The target, a DUF4298 domain-containing protein from Bacteroidota: MSKEKEILEIERIKESLEYHFDKYKEYKSDAKNASRKKDRDRASDNMVTHAKFIENELYNPLVNSTISNGGQFQFESFWRYVESDLPDYLSKIEALLDQQKSEEEEKKD

The starting design, a 91-residue minibinder: MYEIIQEGNFLTLYPAELEVDEDDGRVRLIKVLIRPDFDSDPENPTYSLFVFDSWKDEDSDPSNAIFGDELLRVDGLTLEEALALAKEILQ

Predicted structure:
Amino acid sequence: MSKEKEILEIERIKESLEYHFDKYKEYKSDAKNASRKKDRDRASDNMVTHAKFIENELYNPLVNSTISNGGQFQFESFWRYVESDLPDYLSKIEALLDQQKSEEEEKKD
Amino acid sequence: MYEIIQEGNFLTLYPAELEVDEDDGRVRLIKVLIRPDFDSDPENPTYSLFVFDSWKDEDSDPSNAIFGDELLRVDGLTLEEALALAKEILQ
């Protein structure tokens, strides 16, 4: 895979993580605030679903080594730790993108 | 007076006795999470402590209670410091 294609895929991953994190937080608010248990349970299921989409993206080899080297990512239970961990992972992915783009620009000299 | 659940290097602490005193059949609880800092040196590890305003339904396992709003985050603790703070918070 070319470096340019890798940069585009890492950008896609970052956007996907941000989207699913936003949805996770929306459903968390619903799970906290809904008056009926049925509605709270549905919201909680949706939270877990979005957390699992996040987890799946973090397994992608283009970002996983950056996260694994710097973090204590717990793949089996990540849905419980999304809020404590994902902001830090996003920061690391942003730094990875900046590094990759800088290396690509040096090639274009 | 508190339970400790360990999952890998993560520790979760919460009150051992929980009261169902919400009109909607829910239990509110403080959950304390202790995890290693992402950038810490493995030979000199530091930990972050988080405090969450959490909740669960009456029938749900407390270990699965939703991590609610973050009330506190303290980074750069030794494990001993993090455990001591957790116990003070849950006192």

The site lay on the target's helices. It had a basic group of residues (Lys28, Lys32, Lys37, Arg40), an acidic group (Glu83, Asp85, Asp88) flanked in sequence by Arg80 and Lys92, and packing surfaces such as Ala31, Met47, Tyr81 and Tyr89. All structures and outcomes here were computed, and none was confirmed by experiment. Mutations always refer to the binder, and each mutant was made from, and compared with, the parent sequence, meaning the best design up to that point.

The first mutant was E7T/F50L/N64Y, covering two strand positions and a loop. The starting design had no reliable placement on the target, so the old residues had no contacts to assign. The predicted binding outlook was negative. The mutant could not be placed either, and the parent sequence stayed.

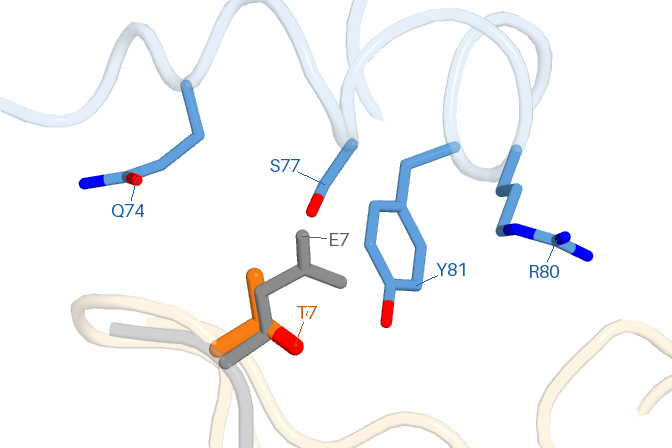
E7T is shown near target Ser77, Arg80 and Tyr81, with the old side chain gray, the new one orange and target residues blue. These views use one predicted model apiece and draw its polar contacts as dashes; the text goes by what most predictions agree on, which may be fewer bonds.

R26W/W55F/D57E changed three strand residues, again without known partners. Due to these mutations, the modelled interaction was undermined. Trading a positive charge for an indole, shrinking a ring and lengthening an acid gave no dependable complex, and the set was dropped.

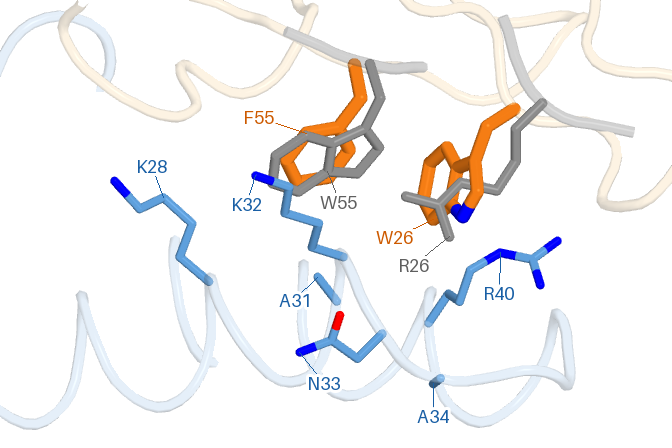
R26W and W55F are shown with target Lys28, Ala31, Lys32 and Arg40.

N9Y/L33F/F50Y/F67L redistributed aromatic rings over the same unplaced parent sequence. What it produced was weaker predicted binding. Its position remained uncertain, leaving no contacts to explain the loss.

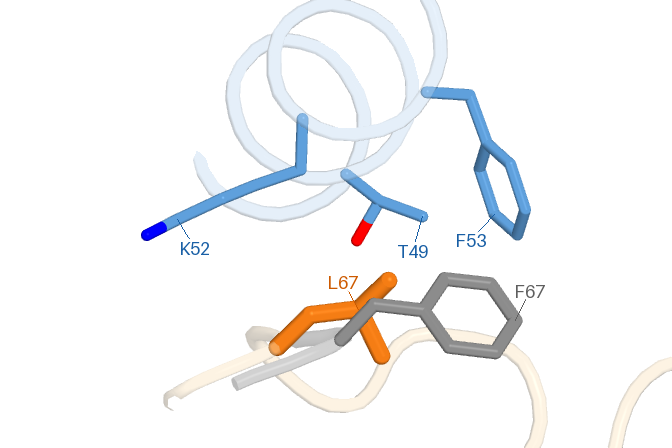
F67L is shown near target Thr49, Lys52 and Phe53, with the old binder laid onto the new pose.

N9W/P36S/D53Q/I66V enlarged a loop residue, removed a proline and an acid, and trimmed an isoleucine, none with an established contact. Modelled with the target, this mutant was seemingly a weaker binder. It also lacked a convincing binding mode and was discarded.

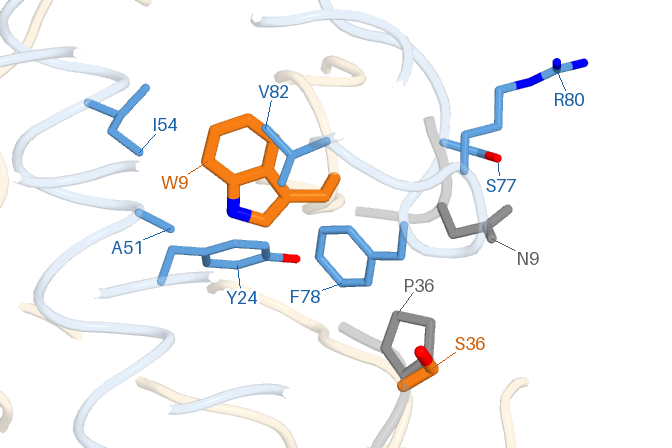
N9W and P36S are shown near target Tyr24, Phe78 and Arg80, with the old binder laid onto the new pose.

T12V/W55Y made two conservative changes at strand positions with no assigned partners. It was expected to weaken binding. No trustworthy complex emerged to suggest why, and the starting design remained the parent sequence.

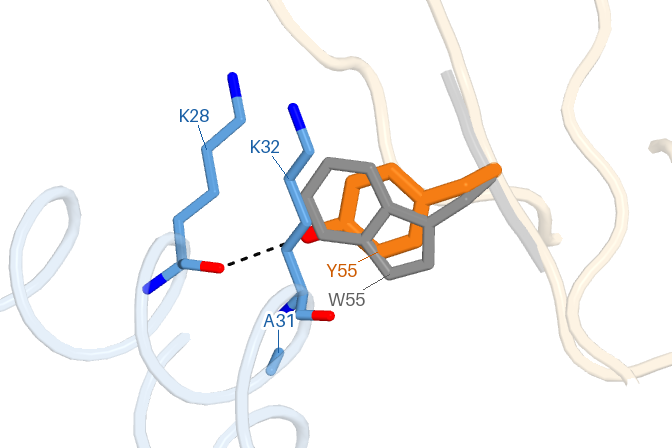
W55Y is shown with target Lys28, Ala31 and Lys32.

F38L/N64L/L72K put leucine at two loop positions and lysine on a strand, all without defined contacts beforehand. With these mutations, the binder appeared to bind more tightly in the model, and it became the parent sequence. It now had a credible placement: Leu38 rested against target Gln72, Asp88 and Tyr89, Leu64 grazed target Arg80, and Lys72 made no lasting contact. Leu38's packing was a plausible contributor, though the three changes were not separated.

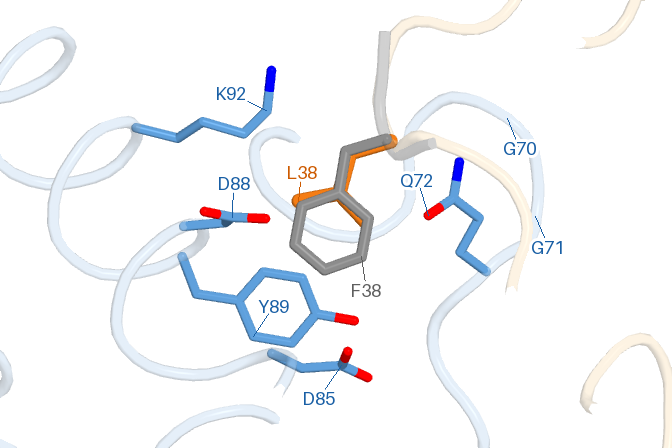
F38L is shown with target Gln72, Asp88, Tyr89 and Lys92.

F10Y/R28Y changed Phe10, which lay against target Tyr81 and Asp85, and the binder's Arg28, which had no consistent partner. The predicted outlook was strongly positive, and both mutations were carried forward. Tyr10 kept the packing and added a hydrogen bond to target Asp85, while Tyr28 made no stable contact. Elsewhere, Leu38 reached target Lys92 and Trp55 reached target Lys28. The added hydroxyl probably helped, since it can donate to a carboxylate without sacrificing the ring.

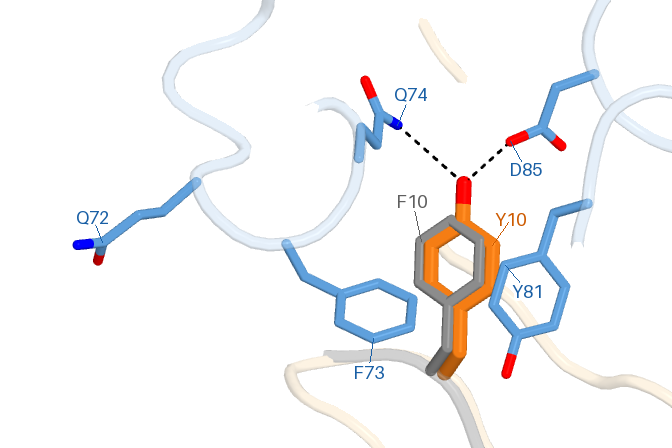
F10Y is shown with target Phe73, Tyr81 and Asp85.

Y10L/F67Q replaced two rings that touched target Tyr81, one of them also bonded to target Asp85. Due to this pair, the predicted interaction was severely undermined. The binder lost its defined placement, perhaps because neither leucine nor glutamine offers a broad, flat face to a tyrosine.

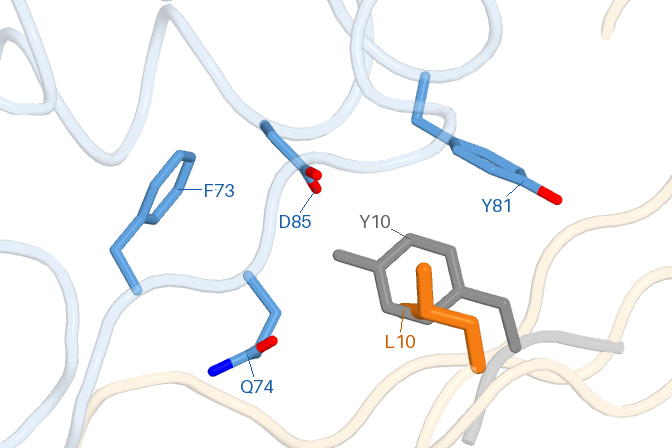
Y10L is shown with target Phe73, Tyr81 and Asp85.

E7Q/F50M altered Glu7, hydrogen-bonded to target Tyr81, and Phe50, which sat against target Ser84. The result was much weaker predicted binding, with no reliable complex. An amide is a poorer acceptor than a carboxylate and methionine is floppier than phenylalanine, so either change could have been responsible.

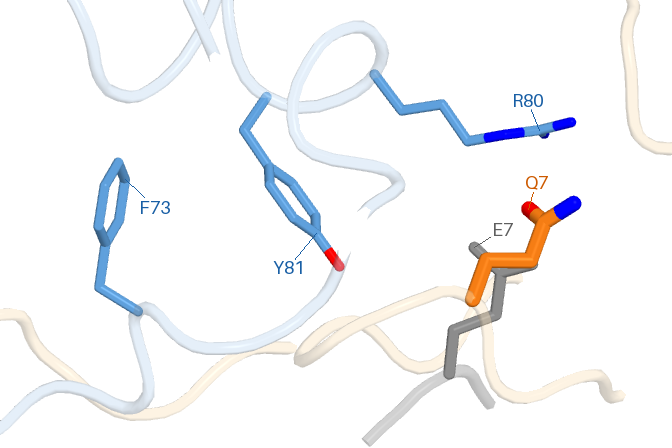
E7Q is shown with target Phe73, Arg80 and Tyr81.

Y10F/A82L removed the hydroxyl bonded to target Asp85 and enlarged Ala82, a helix residue with no regular target contact. In the modelled complex, this mutant seemed a far weaker binder. Phe10 still met target Tyr81 and Asp85, but the hydrogen bond was gone, and a new contact between Arg26 and target Lys32 did not compensate. This again pointed to the hydroxyl, although Leu82 might have disturbed the binder's own fold.

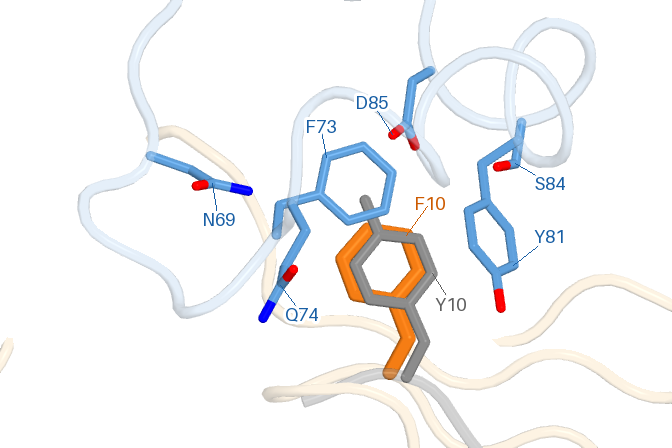
Y10F is shown with target Tyr81, Ser84 and Asp85.

L38I/F52P changed Leu38, nestled against target Asp88, Tyr89 and Lys92, and Phe52, which touched target Glu83. It was expected to weaken binding greatly. The binder could no longer be placed with confidence. Proline was the likelier culprit, since it lacks the backbone NH used in strand pairing, but isoleucine's different branching may also have mattered.

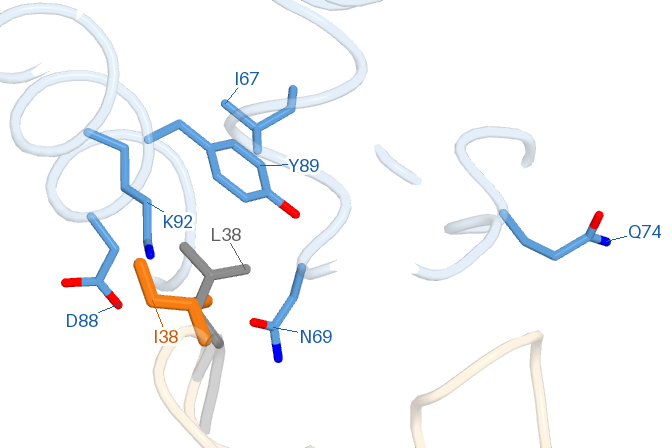
L38I is shown with target Asp88, Tyr89 and Lys92.

E7H/R35K involved Glu7, the partner of target Tyr81, and Arg35, which formed salt bridges with target Asp85 and Asp88 and a hydrogen bond to the target's Ser84 backbone. With this pair, the binder appeared to bind less tightly in the prediction. His7 both bonded to and leaned on target Tyr81. Lys35 kept both salt bridges but lost the backbone bond, suggesting that arginine's branched head supplied something beyond charge.

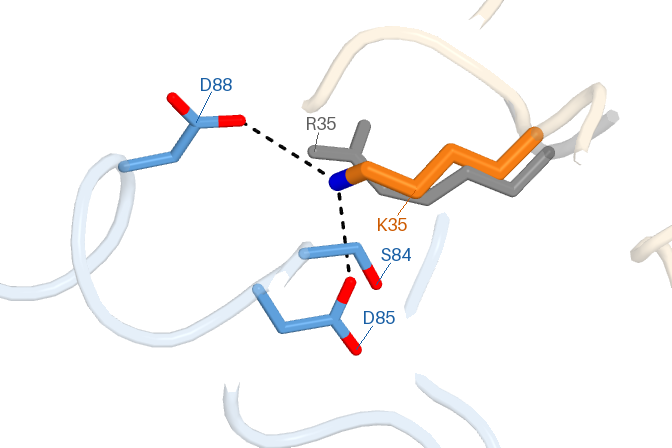
R35K is shown with target Ser84, Asp85 and Asp88.

Y10F/D37N/F67R changed both rings beside target Tyr81, along with Asp37, a loop residue without a steady partner. The computed outlook was strongly negative, and no clear binding mode survived. Losing the bond to target Asp85 could have contributed, as could bringing an arginine near target Lys28 and Arg80.

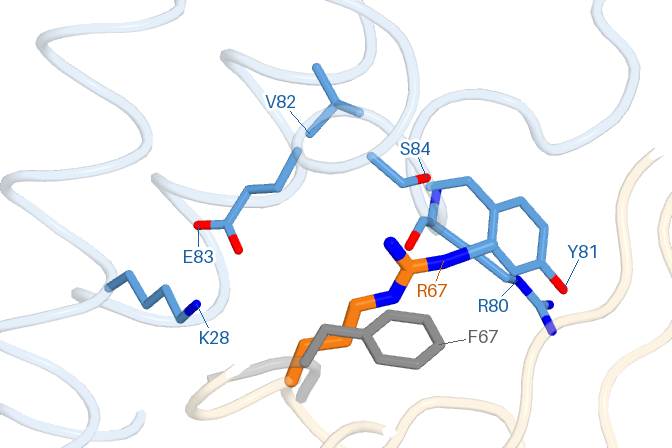
F67R is shown with target Lys28, Arg80 and Tyr81.

R35H/F50M/F52R replaced the arginine bridging target Asp85 and Asp88 and the rings touching target Ser84 and Glu83. Due to these changes, the modelled interaction was badly undermined, and the placement became uncertain. Histidine is shorter and mostly neutral, so it probably could not serve both acids, and two packing rings disappeared at the same time.

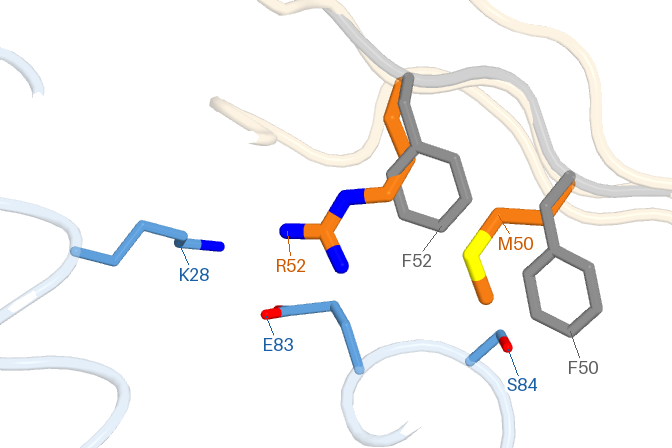
F52R and F50M are shown near target Lys28, Glu83 and Ser84, with the mutant laid onto the earlier design's pose.

L33N/W55F/D57S changed Leu33, against target Tyr81; Trp55, against target Lys28, Ala31 and Lys32; and Asp57, which paired with target Lys37 and Arg40 while lying near target Asp41. What it produced was much weaker predicted binding. Asn33 still touched target Tyr81, but Phe67 no longer did. Phe55 lost target Lys28, and Ser57 had no stable contact. The two missing salt bridges were a likely cost, outweighing any relief from the neighbouring acid.

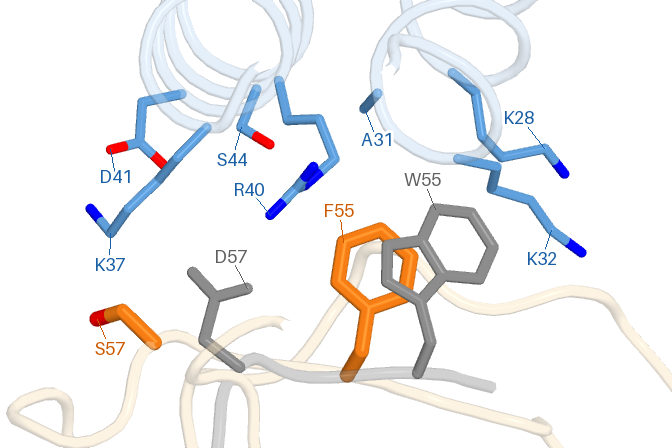
W55F and D57S are shown with target Lys28, Lys32, Lys37 and Arg40.

R26I/W55F/K56H/L64D also changed Trp55. Of the other old residues, Arg26 bonded to the target's Lys32 backbone and sat close to target Arg40, Lys56 had no regular partner, and Leu64 only brushed target Arg80. Modelled in complex, this mutant was seemingly a stronger binder, and it became the parent sequence.

Ile26 now lay against target Arg40, and Asp64 formed a salt bridge and a backbone hydrogen bond with target Arg80. Phe55 kept the tryptophan's partners, while His56 had none. The binder's Tyr28 reached target Lys32 and Phe67 gained a backbone hydrogen bond to target Lys28, though Asp57 lost its salt bridge to target Lys37. Better charge matching at the two target arginines was a reasonable explanation, but no mutation was isolated. R26W had also removed that positive charge, without benefit, in a different combination on an unplaced parent sequence.

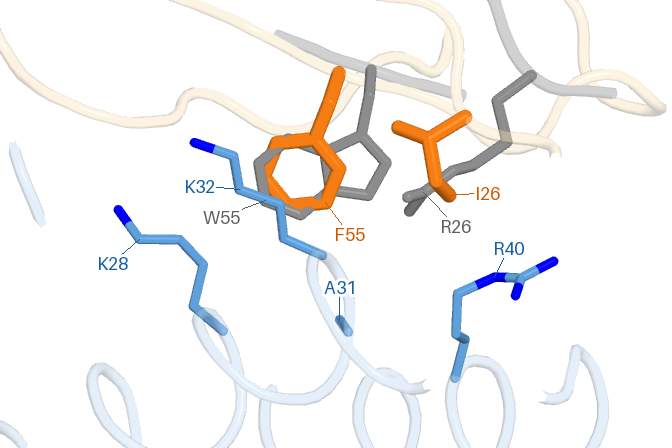
W55F and R26I are shown with target Lys28, Ala31, Lys32 and Arg40.

F55V/D57E/F67L/R73M changed Phe55, on target Lys28, Ala31 and Lys32; Phe67, on target Tyr81 and Lys28; and Asp57 and Arg73, salt-bridged to target Arg40 and Asp88 respectively. It was expected to weaken binding sharply. No dependable complex remained, plausibly because two rings were lost and both charge pairs were altered together.

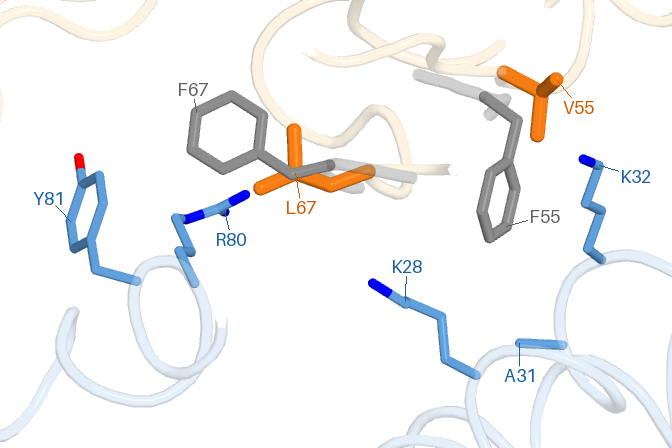
F67L and F55V are shown near target Lys28, Lys32 and Tyr81, with the mutant laid onto the earlier design's pose.

D24T/D57E/I66M/R73W changed the same two salt-bridging residues, plus Asp24, which skimmed target Arg40, and Ile66, which rested on target Lys28 and Met47. With these mutations, the modelled binder appeared to bind far less tightly and had no settled position. As in the preceding mutant, Arg73 was lost and Asp57 lengthened, which cast suspicion on both changes without singling out either.

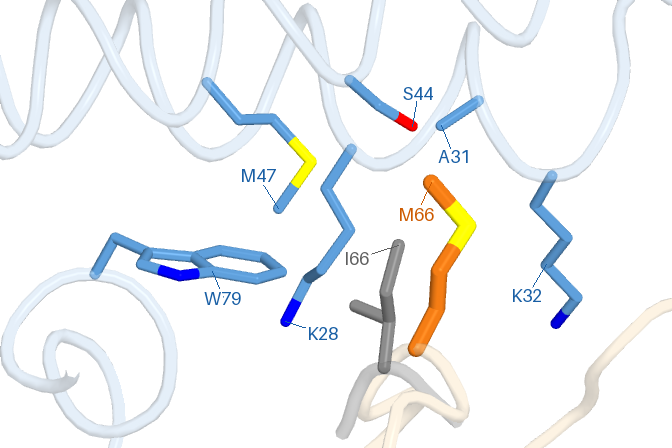
I66M is shown near target Lys28, Met47 and Trp79, with the mutant laid onto the earlier design's pose.

The best design overall carried F10Y/R26I/R28Y/F38L/W55F/K56H/N64D/L72K. It had a confidently modelled interface and was predicted to bind far better than the start.

Its sequence: MYEIIQEGNYLTLYPAELEVDEDDGIVYLIKVLIRPDLDSDPENPTYSLFVFDSFHDEDSDPSDAIFGDELKRVDGLTLEEALALAKEILQ

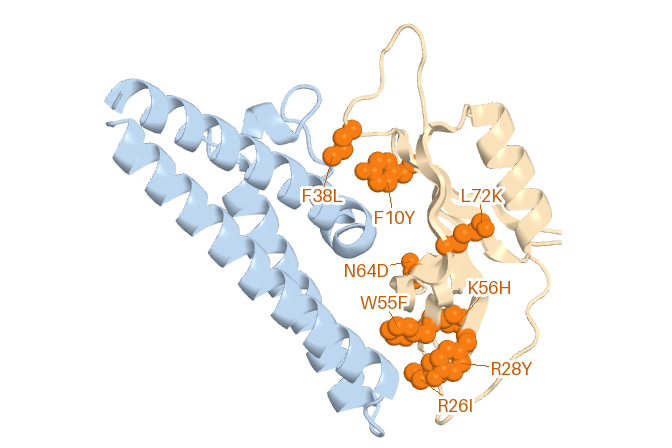
The whole final complex is shown with the target pale blue, the binder pale orange and side chains that differ from the start as orange spheres.

For this target, the predictions favored strands and loops that combined aromatic packing with locally matched charges. Around target Tyr81, that meant tyrosine at binder position 10, with its hydroxyl reaching target Asp85, hydrophobic Leu33 and Phe67, and a hydrogen-bonding Glu7. Phe50 and Phe52 covered target Ser84. The target's Asp85 and Asp88 were met by arginine at position 35, with the binder's Arg73 also pairing with the latter. Leu38 fitted against target Asp88, Tyr89 and Lys92.

Facing the basic residues, the predictions favored aspartates at binder positions 39, 57 and 64, paired with target Lys92, Arg40 and Arg80 respectively. They also favored uncharged side chains lying along the target's lysines and arginines: Ile26 on target Arg40, Tyr28 on target Lys32, an aromatic ring at position 55 across target Lys28, Ala31 and Lys32, and Ile66 on target Lys28 and Met47.

They disfavored mutants that removed the binder's Tyr10 hydroxyl, replaced its interface rings with nonaromatic residues, altered its Arg35, Asp57 or Arg73, or put proline at strand position 52. Every mutant carried several changes, so these preferences were inferred from combinations, with the most consistent support going to tyrosine at position 10.